The target is a putative quinol monooxygenase from Actinomycetes, or possibly one domain of it.

Target sequence: MLTAILDLSLRPDDLEASLATLREILVDTRAFPGCAGVEVLVDTTDPTHVVVFERWDSDEADAAYRAWRAGEGASGLGDLLAAPPTLTRFHTVD

Starting minibinder sequence: SKELERAVRSIFKELEAILMYLIFMPPKSKKELKEAAKEAYKALLALQLEFNKAMEEEEKKEQQ

Backbone model:
Amino acid sequence: MLTAILDLSLRPDDLEASLATLREILVDTRAFPGCAGVEVLVDTTDPTHVVVFERWDSDEADAAYRAWRAGEGASGLGDLLAAPPTLTRFHTVD
Amino acid sequence: SKELERAVRSIFKELEAILMYLIFMPPKSKKELKEAAKEAYKALLALQLEFNKAMEEEEKKEQQ
Repeated sequence: MLTAILDLSLRPDDLEASLATLREILVDTRAFPGCAGVEVLVDTTDPTHVVVFERWDSDEADAAYRAWRAGEGASGLGDLLAAPPTLTRFHTVD
Repeated sequence: SKELERAVRSIFKELEAILMYLIFMPPKSKKELKEAAKEAYKALLALQLEFNKAMEEEEKKEQQ
């Protein structure tokens, strides 16, 4: 089980529309083989700061998903962003 | 060694950050750079998986 945290900085114009677009993008994420779940978190002090919290069954599933988004599965995520995203991966200890 | 493994993983993390930058925030006049970054990212992902497998195999041999 792998946890991936995608840290996003959204452009401040029309945040509601940006979150709606992000939800549409994540439909395919949730359906991708090996995805065990996705949560979208909004920073309570900065509504442009959004974290996508992802669970993957294996390192291979995560890598396959990222590779797919870099190719045929490309999305419009970059159009929503004010800064480059960051991705951090974790294994559960407890 | 564990120090070498940590150094390699640190380089992978920084390279992934750079490639994500180029993919998501490319200079508008450099479409070829964005596409090259996508191909490099796919290669990096594959390399990370192979490196992880190699480190797990080394750990198993050290336990025998």

All structures and outcomes described here are computed predictions, not experimental measurements.

Binding after Y21W is predicted to be about the same as for the starting design, which serves as the baseline. Y21, in the binder's first helix, rests against target P84, and tryptophan does likewise. Aromatic rings make good partners for proline, but the larger ring finds no additional residue to touch. Nearby, binder F24 loses contact with target L81 at no evident cost. The change is not kept.

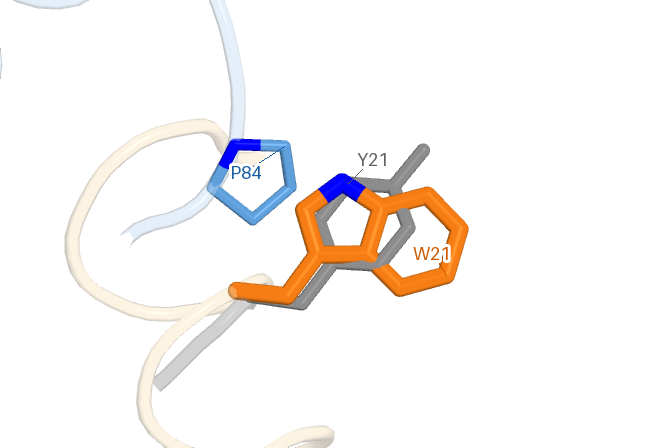
Y21W beside target P84, with the old side chain in gray, the new one in orange and the target in blue. Each close-up shows one of several predicted models, with close polar atoms joined by dashes; the text counts only contacts that most of the models share.

With M25L+K42L+L49I, the binder's predicted hold on the target loosens greatly. M25, in the first helix, lies across the target loop formed by L81, A82, A83 and P84, whereas the shorter, branched leucine reaches only A83 and P84. In the second helix, L42 still meets target A67, and I49 still meets target D59, E60 and A63. Binder F24 loses target L81, while binder K13 gains a contact with target T88 and binder N52 a hydrogen bond to target D59. Poorer coverage of the loop may contribute, but the changes cannot be judged separately. The baseline stands.

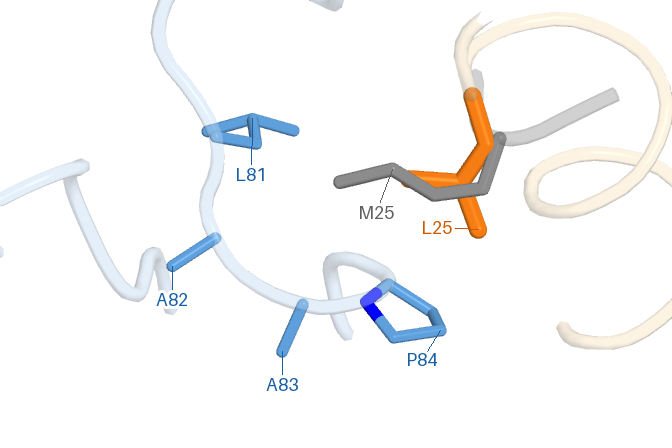
M25L with target L81, A82, A83 and P84.

L49D on the binder sends predicted binding far below the baseline. Leucine lies against D59, E60 and A63 on a target helix, where it can touch the nonpolar portions of the acidic residues. Aspartate gives up that packing and puts a negative charge close to target E60. Repulsion and lost hydrophobic contact are both likely costs, and leucine stays.

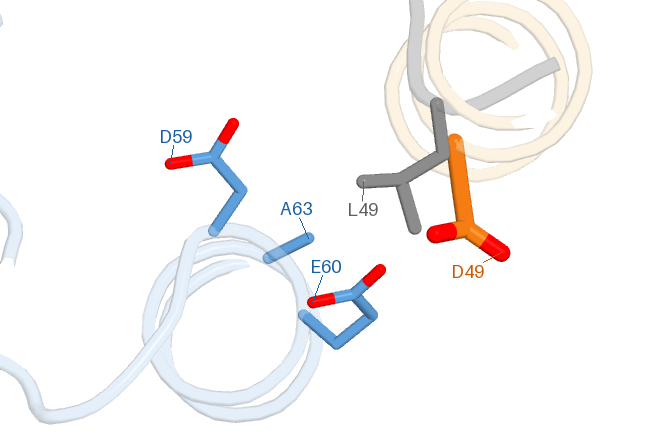
L49D with target D59, E60 and A63.

Predicted binding to the target after E16Q+Y21F+L45M is greatly reduced. In the baseline, binder E16 forms a salt bridge with R89 on a target strand, Y21 touches target P84, and L45, in the second helix, fits against target A63, R66 and A67. The mutant has no reliable placement on the target, so its contacts cannot be read. Glutamine removes the charge needed for the salt bridge, a plausible cause, although the lost hydroxyl at 21 or the more flexible side chain at 45 could also matter. None of the changes is kept.

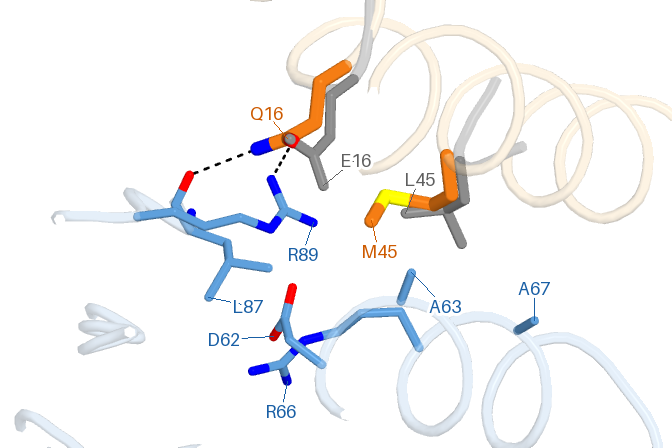
L45M and E16Q with target D62, A63, R66, A67, L87 and R89.

Binding after M20D+Y21D+K53N is predicted to be much weaker. Binder M20 covers target P85 and L87, next to the contact between Y21 and target P84, while K53 in the second helix only grazes target E60. No dependable arrangement emerges for the mutant. Aspartates are costly to strip of water and probably suit this nonpolar patch poorly, though their effect is not separated from that of K53N. The baseline remains the starting design.

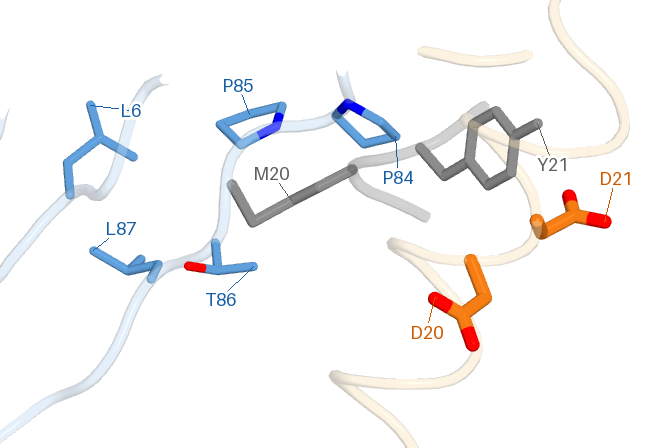
M20D and Y21D superposed on the baseline pose, with target L6, P84, P85, T86 and L87.

With Q48M, the modelled hold on the target tightens. Position 48 lies in the binder's second helix, and both glutamine and methionine only brush target R89, so the contacts do not explain the gain. One possibility is that a flexible nonpolar side chain sits more comfortably than an amide beside the hydrocarbon stem of the arginine. This mutant becomes the baseline.

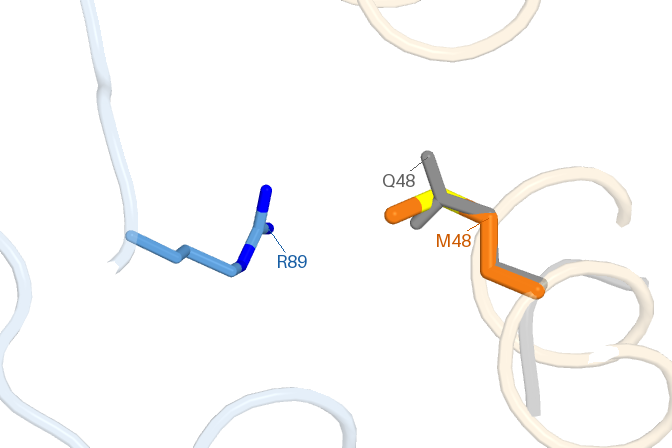
Q48M beside target R89.

E16D+M25V+Y41Q on the binder puts predicted binding well below the new baseline. The original residues supply the salt bridge to target R89, the cover over the target loop from L81 to P84, and, through Y41 in the second helix, packing against target R66. The mutant cannot be placed with any certainty. Aspartate keeps the charge but has less reach, valine is short and less favorable in a helix, and glutamine lacks a ring to lay against arginine. Any of these could be responsible, and all are discarded.

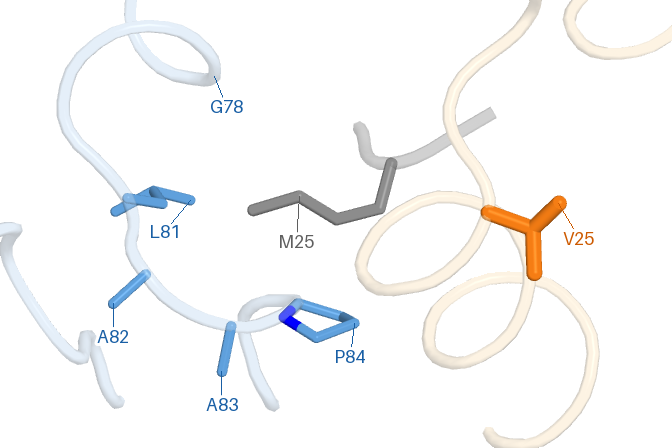
M25V superposed on the baseline pose, with target G78, L81, A82, A83 and P84.

Computed binding to the target after Y41W+L45M+K53Y is sharply reduced. Binder Y41 and L45 sit a helical turn apart and share target R66, with L45 also touching target A63 and A67. K53 is marginal, just reaching target E60. The mutant settles into no trustworthy pose. A bulkier ring and a longer neighbor may disturb the close fit between the helices, but no single change is shown to be the cause. The baseline is retained.

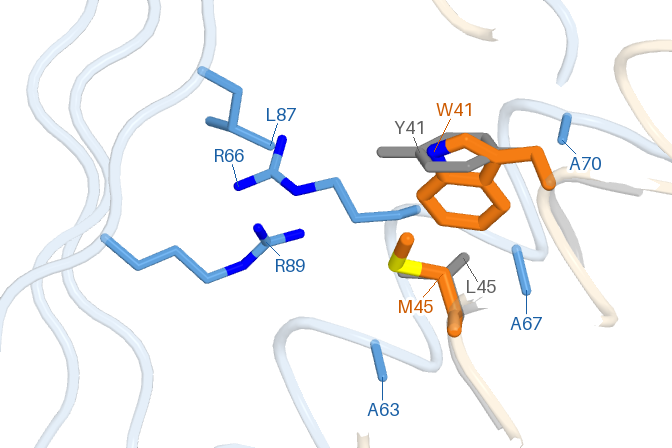
Y41W and L45M superposed on the baseline pose, with target A63, R66, A67, A70, L87 and R89.

Binding after L15I+M20F+F24Y is predicted to be stronger. All these changes lie in the first helix, where position 15 makes no lasting contact with the target before or after. F20 covers target P85 and L87 as methionine does, but with a broad, rigid ring. In the current baseline F24 touches target L77, G78 and P85, and Y24 keeps these while also reaching L81. Aromatic side chains plausibly fill this hydrophobic surface well, although the credit belongs to the set as a whole. All of them join Q48M in the baseline.

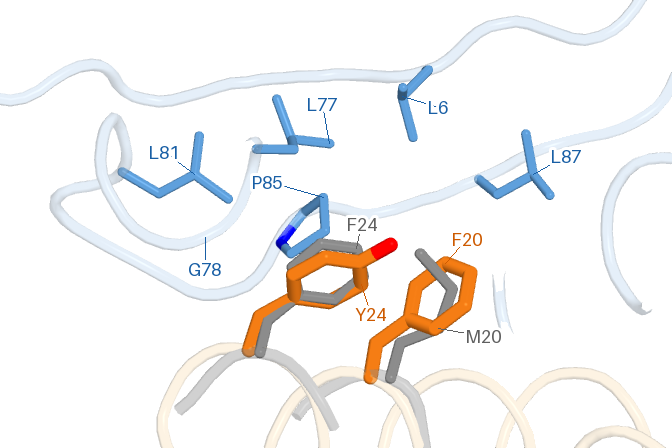
F24Y and M20F with target L6, L77, G78, L81, P85 and L87.

With L4M+P26L+L47A, the predicted hold on the target tightens. Position 4 is in the binder's first helix, 26 in the connecting loop and 47 in the second helix, and none touches the target consistently in either form. The only difference in contacts is that binder M25 loses target A82, which does not account for a gain. The effect may be indirect, since replacing proline frees the backbone and alanine favors a helix. The whole set is carried forward into the baseline.

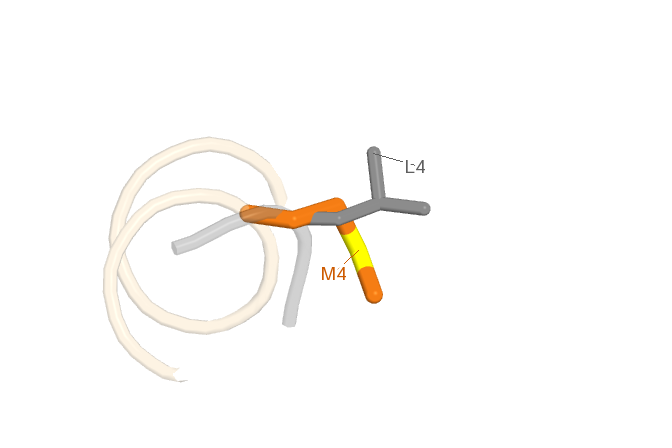
L4M, with no target residue near enough to be drawn.

E16L+Y21F+L49I on the binder brings a steep fall in predicted binding relative to the baseline. By now binder E16 leans on target L87 as well as pairing with R89. Y21 still meets target P84, and L49 meets target D59, E60 and A63. The mutant's position on the target is unresolved. Leucine cannot form the salt bridge, which is a likely cost, but the subtler changes at 21 and 49 may contribute too. The baseline does not move.

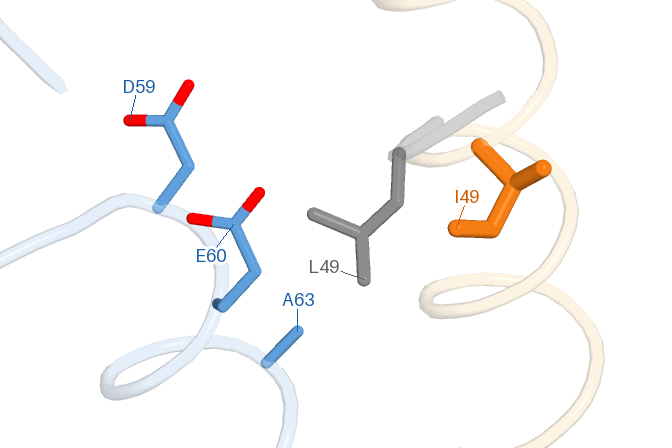
L49I superposed on the baseline pose, with target D59, E60 and A63.

Predicted binding to the target after E16I alone is greatly reduced. No credible pose remains, and here the loss can be assigned to one position. Isoleucine might seem a reasonable neighbor for target L87, but it offers no charge to target R89. Together with the earlier mutants, this suggests that the site needs both the charge and the reach of glutamate. E16 stays.

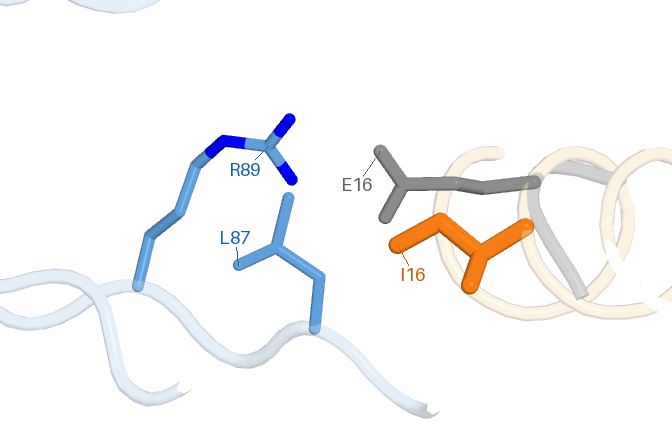
E16I superposed on the baseline pose, with target L87 and R89.

Binding after E16W+M25V+K42Y is predicted to be far weaker. In the baseline, E16 engages target L87 and R89, M25 covers target L81, A83 and P84, and K42 lies along target A67 and A70. The mutant again lacks a well-defined placement. Given the result with E16I, losing the glutamate could be enough, so little is learned about valine at 25 or tyrosine at 42. The changes are dropped.

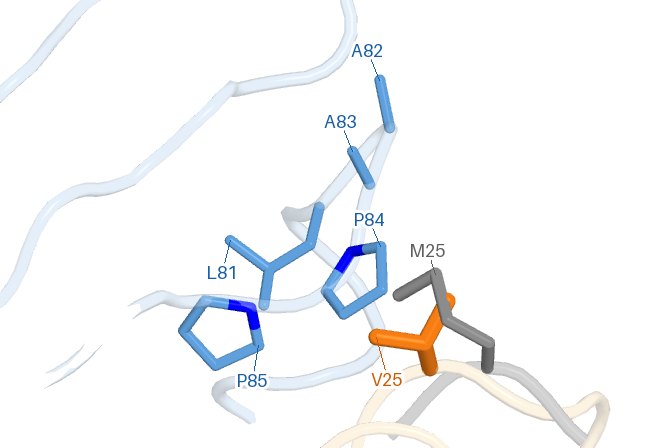
M25V superposed on the baseline pose, with target L81, A82, A83, P84 and P85.

With Y21L+L45F+M48K, the computed hold on the target loosens markedly. The binder docks in a different way. Position 21 leaves target P84 for R66 and A70, while position 45 leaves target A63, R66 and A67 for the loop from L81 to P84. M48 packs against target R89 in the baseline, but K48 instead forms a hydrogen bond with the backbone of target G78. In the original pose, phenylalanine might crowd the target helix and lysine would bring a positive charge near R89, either of which could prompt the shift. The baseline is kept.

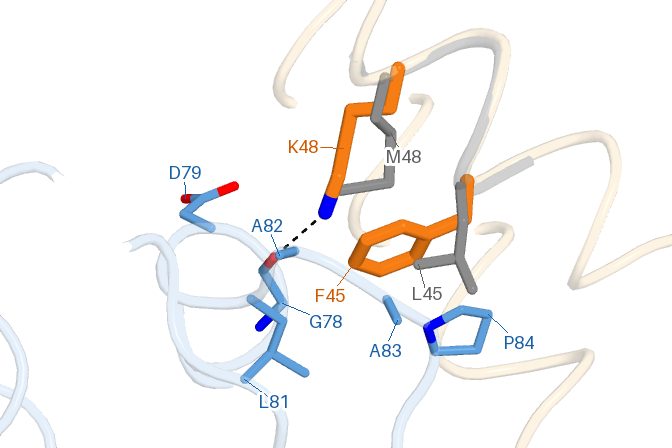
L45F and M48K with target G78, D79, L81, A82, A83 and P84, the baseline binder being superposed on the mutant's pose.

L45A on the binder leaves predicted binding far below the baseline. Leucine spans target A63, R66 and A67, whereas alanine only skims A63. Binder Y41 picks up a contact with target A70, but this does not compensate. The small alanines of the target helix seem to leave a space that the binder must fill, and a methyl group falls short. L45 is retained.

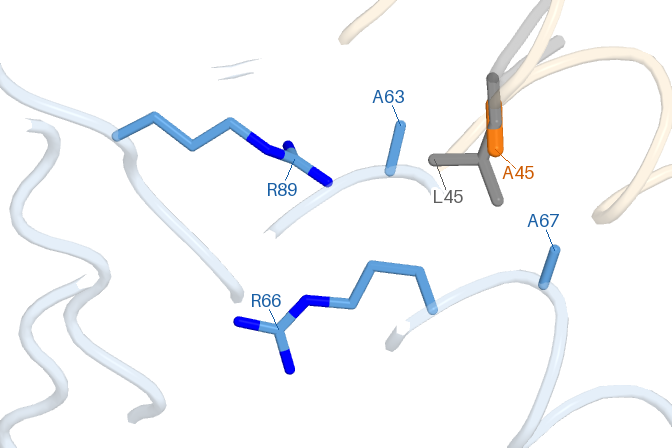
L45A with target A63, R66, A67 and R89.

Predicted binding to the target after K42Q is essentially unchanged. Lysine lies against target A67 and A70. Glutamine keeps the packing on A67 and forms a hydrogen bond to its backbone, but loses A70. The exchange appears roughly even, and the positive charge seems dispensable here. The baseline keeps K42.

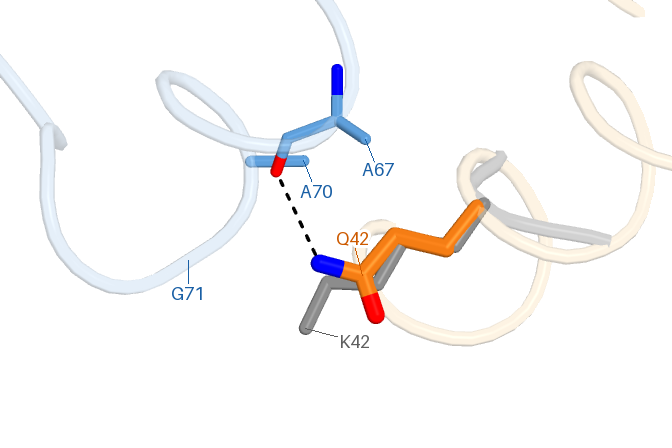
K42Q with target A67, A70 and G71.

The best design overall therefore carries L4M+L15I+M20F+F24Y+P26L+L47A+Q48M. It is predicted to bind far better than the starting design, and its interface is modelled with confidence.

Final sequence: SKEMERAVRSIFKEIEAILFYLIYMLPKSKKELKEAAKEAYKALLAAMLEFNKAMEEEEKKEQQ

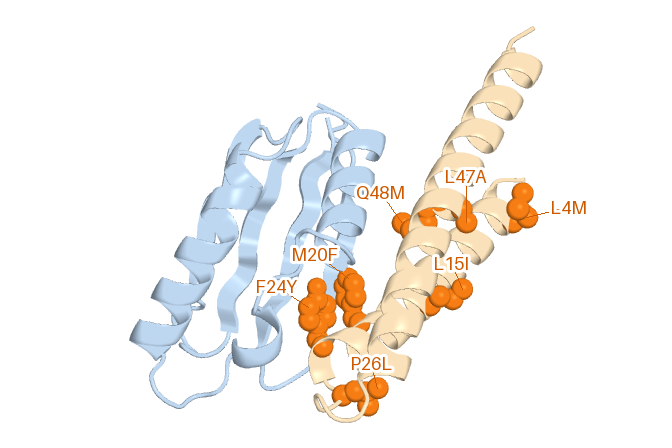
The final complex, with the target in pale blue, the binder in pale orange and the side chains that differ from the start as orange spheres.

The predictions favor a binder with a largely nonpolar face and one well-placed salt bridge. On the first helix, that means glutamate at 16 to pair with target R89, and large hydrophobic side chains over the target surface from L77 to L87. F20 and Y24 serve here, although their benefit is seen only together with L15I. Position 21 accepts tyrosine or tryptophan against target P84, and methionine at 25 reaches along the target loop.

On the second helix, the favored residues are leucine at 45 against target A63, R66 and A67, leucine at 49 against target D59, E60 and A63, and methionine at 48 beside target R89. Binder K38, Y41 and N52 complete the interface by meeting target A70, R66 and D59 respectively, and position 42 takes lysine or glutamine. Changes away from the interface can also help, for reasons the contacts do not reveal.

The clearest things to avoid, each predicted to be very costly on its own, are exchanging E16 for a hydrophobic residue such as isoleucine, shrinking L45 to alanine, and placing aspartate at 49 beside the target's acidic residues. Negative charges on the proline-rich patch and shorter side chains at 25 also look unfavorable, but that evidence comes only from combined changes.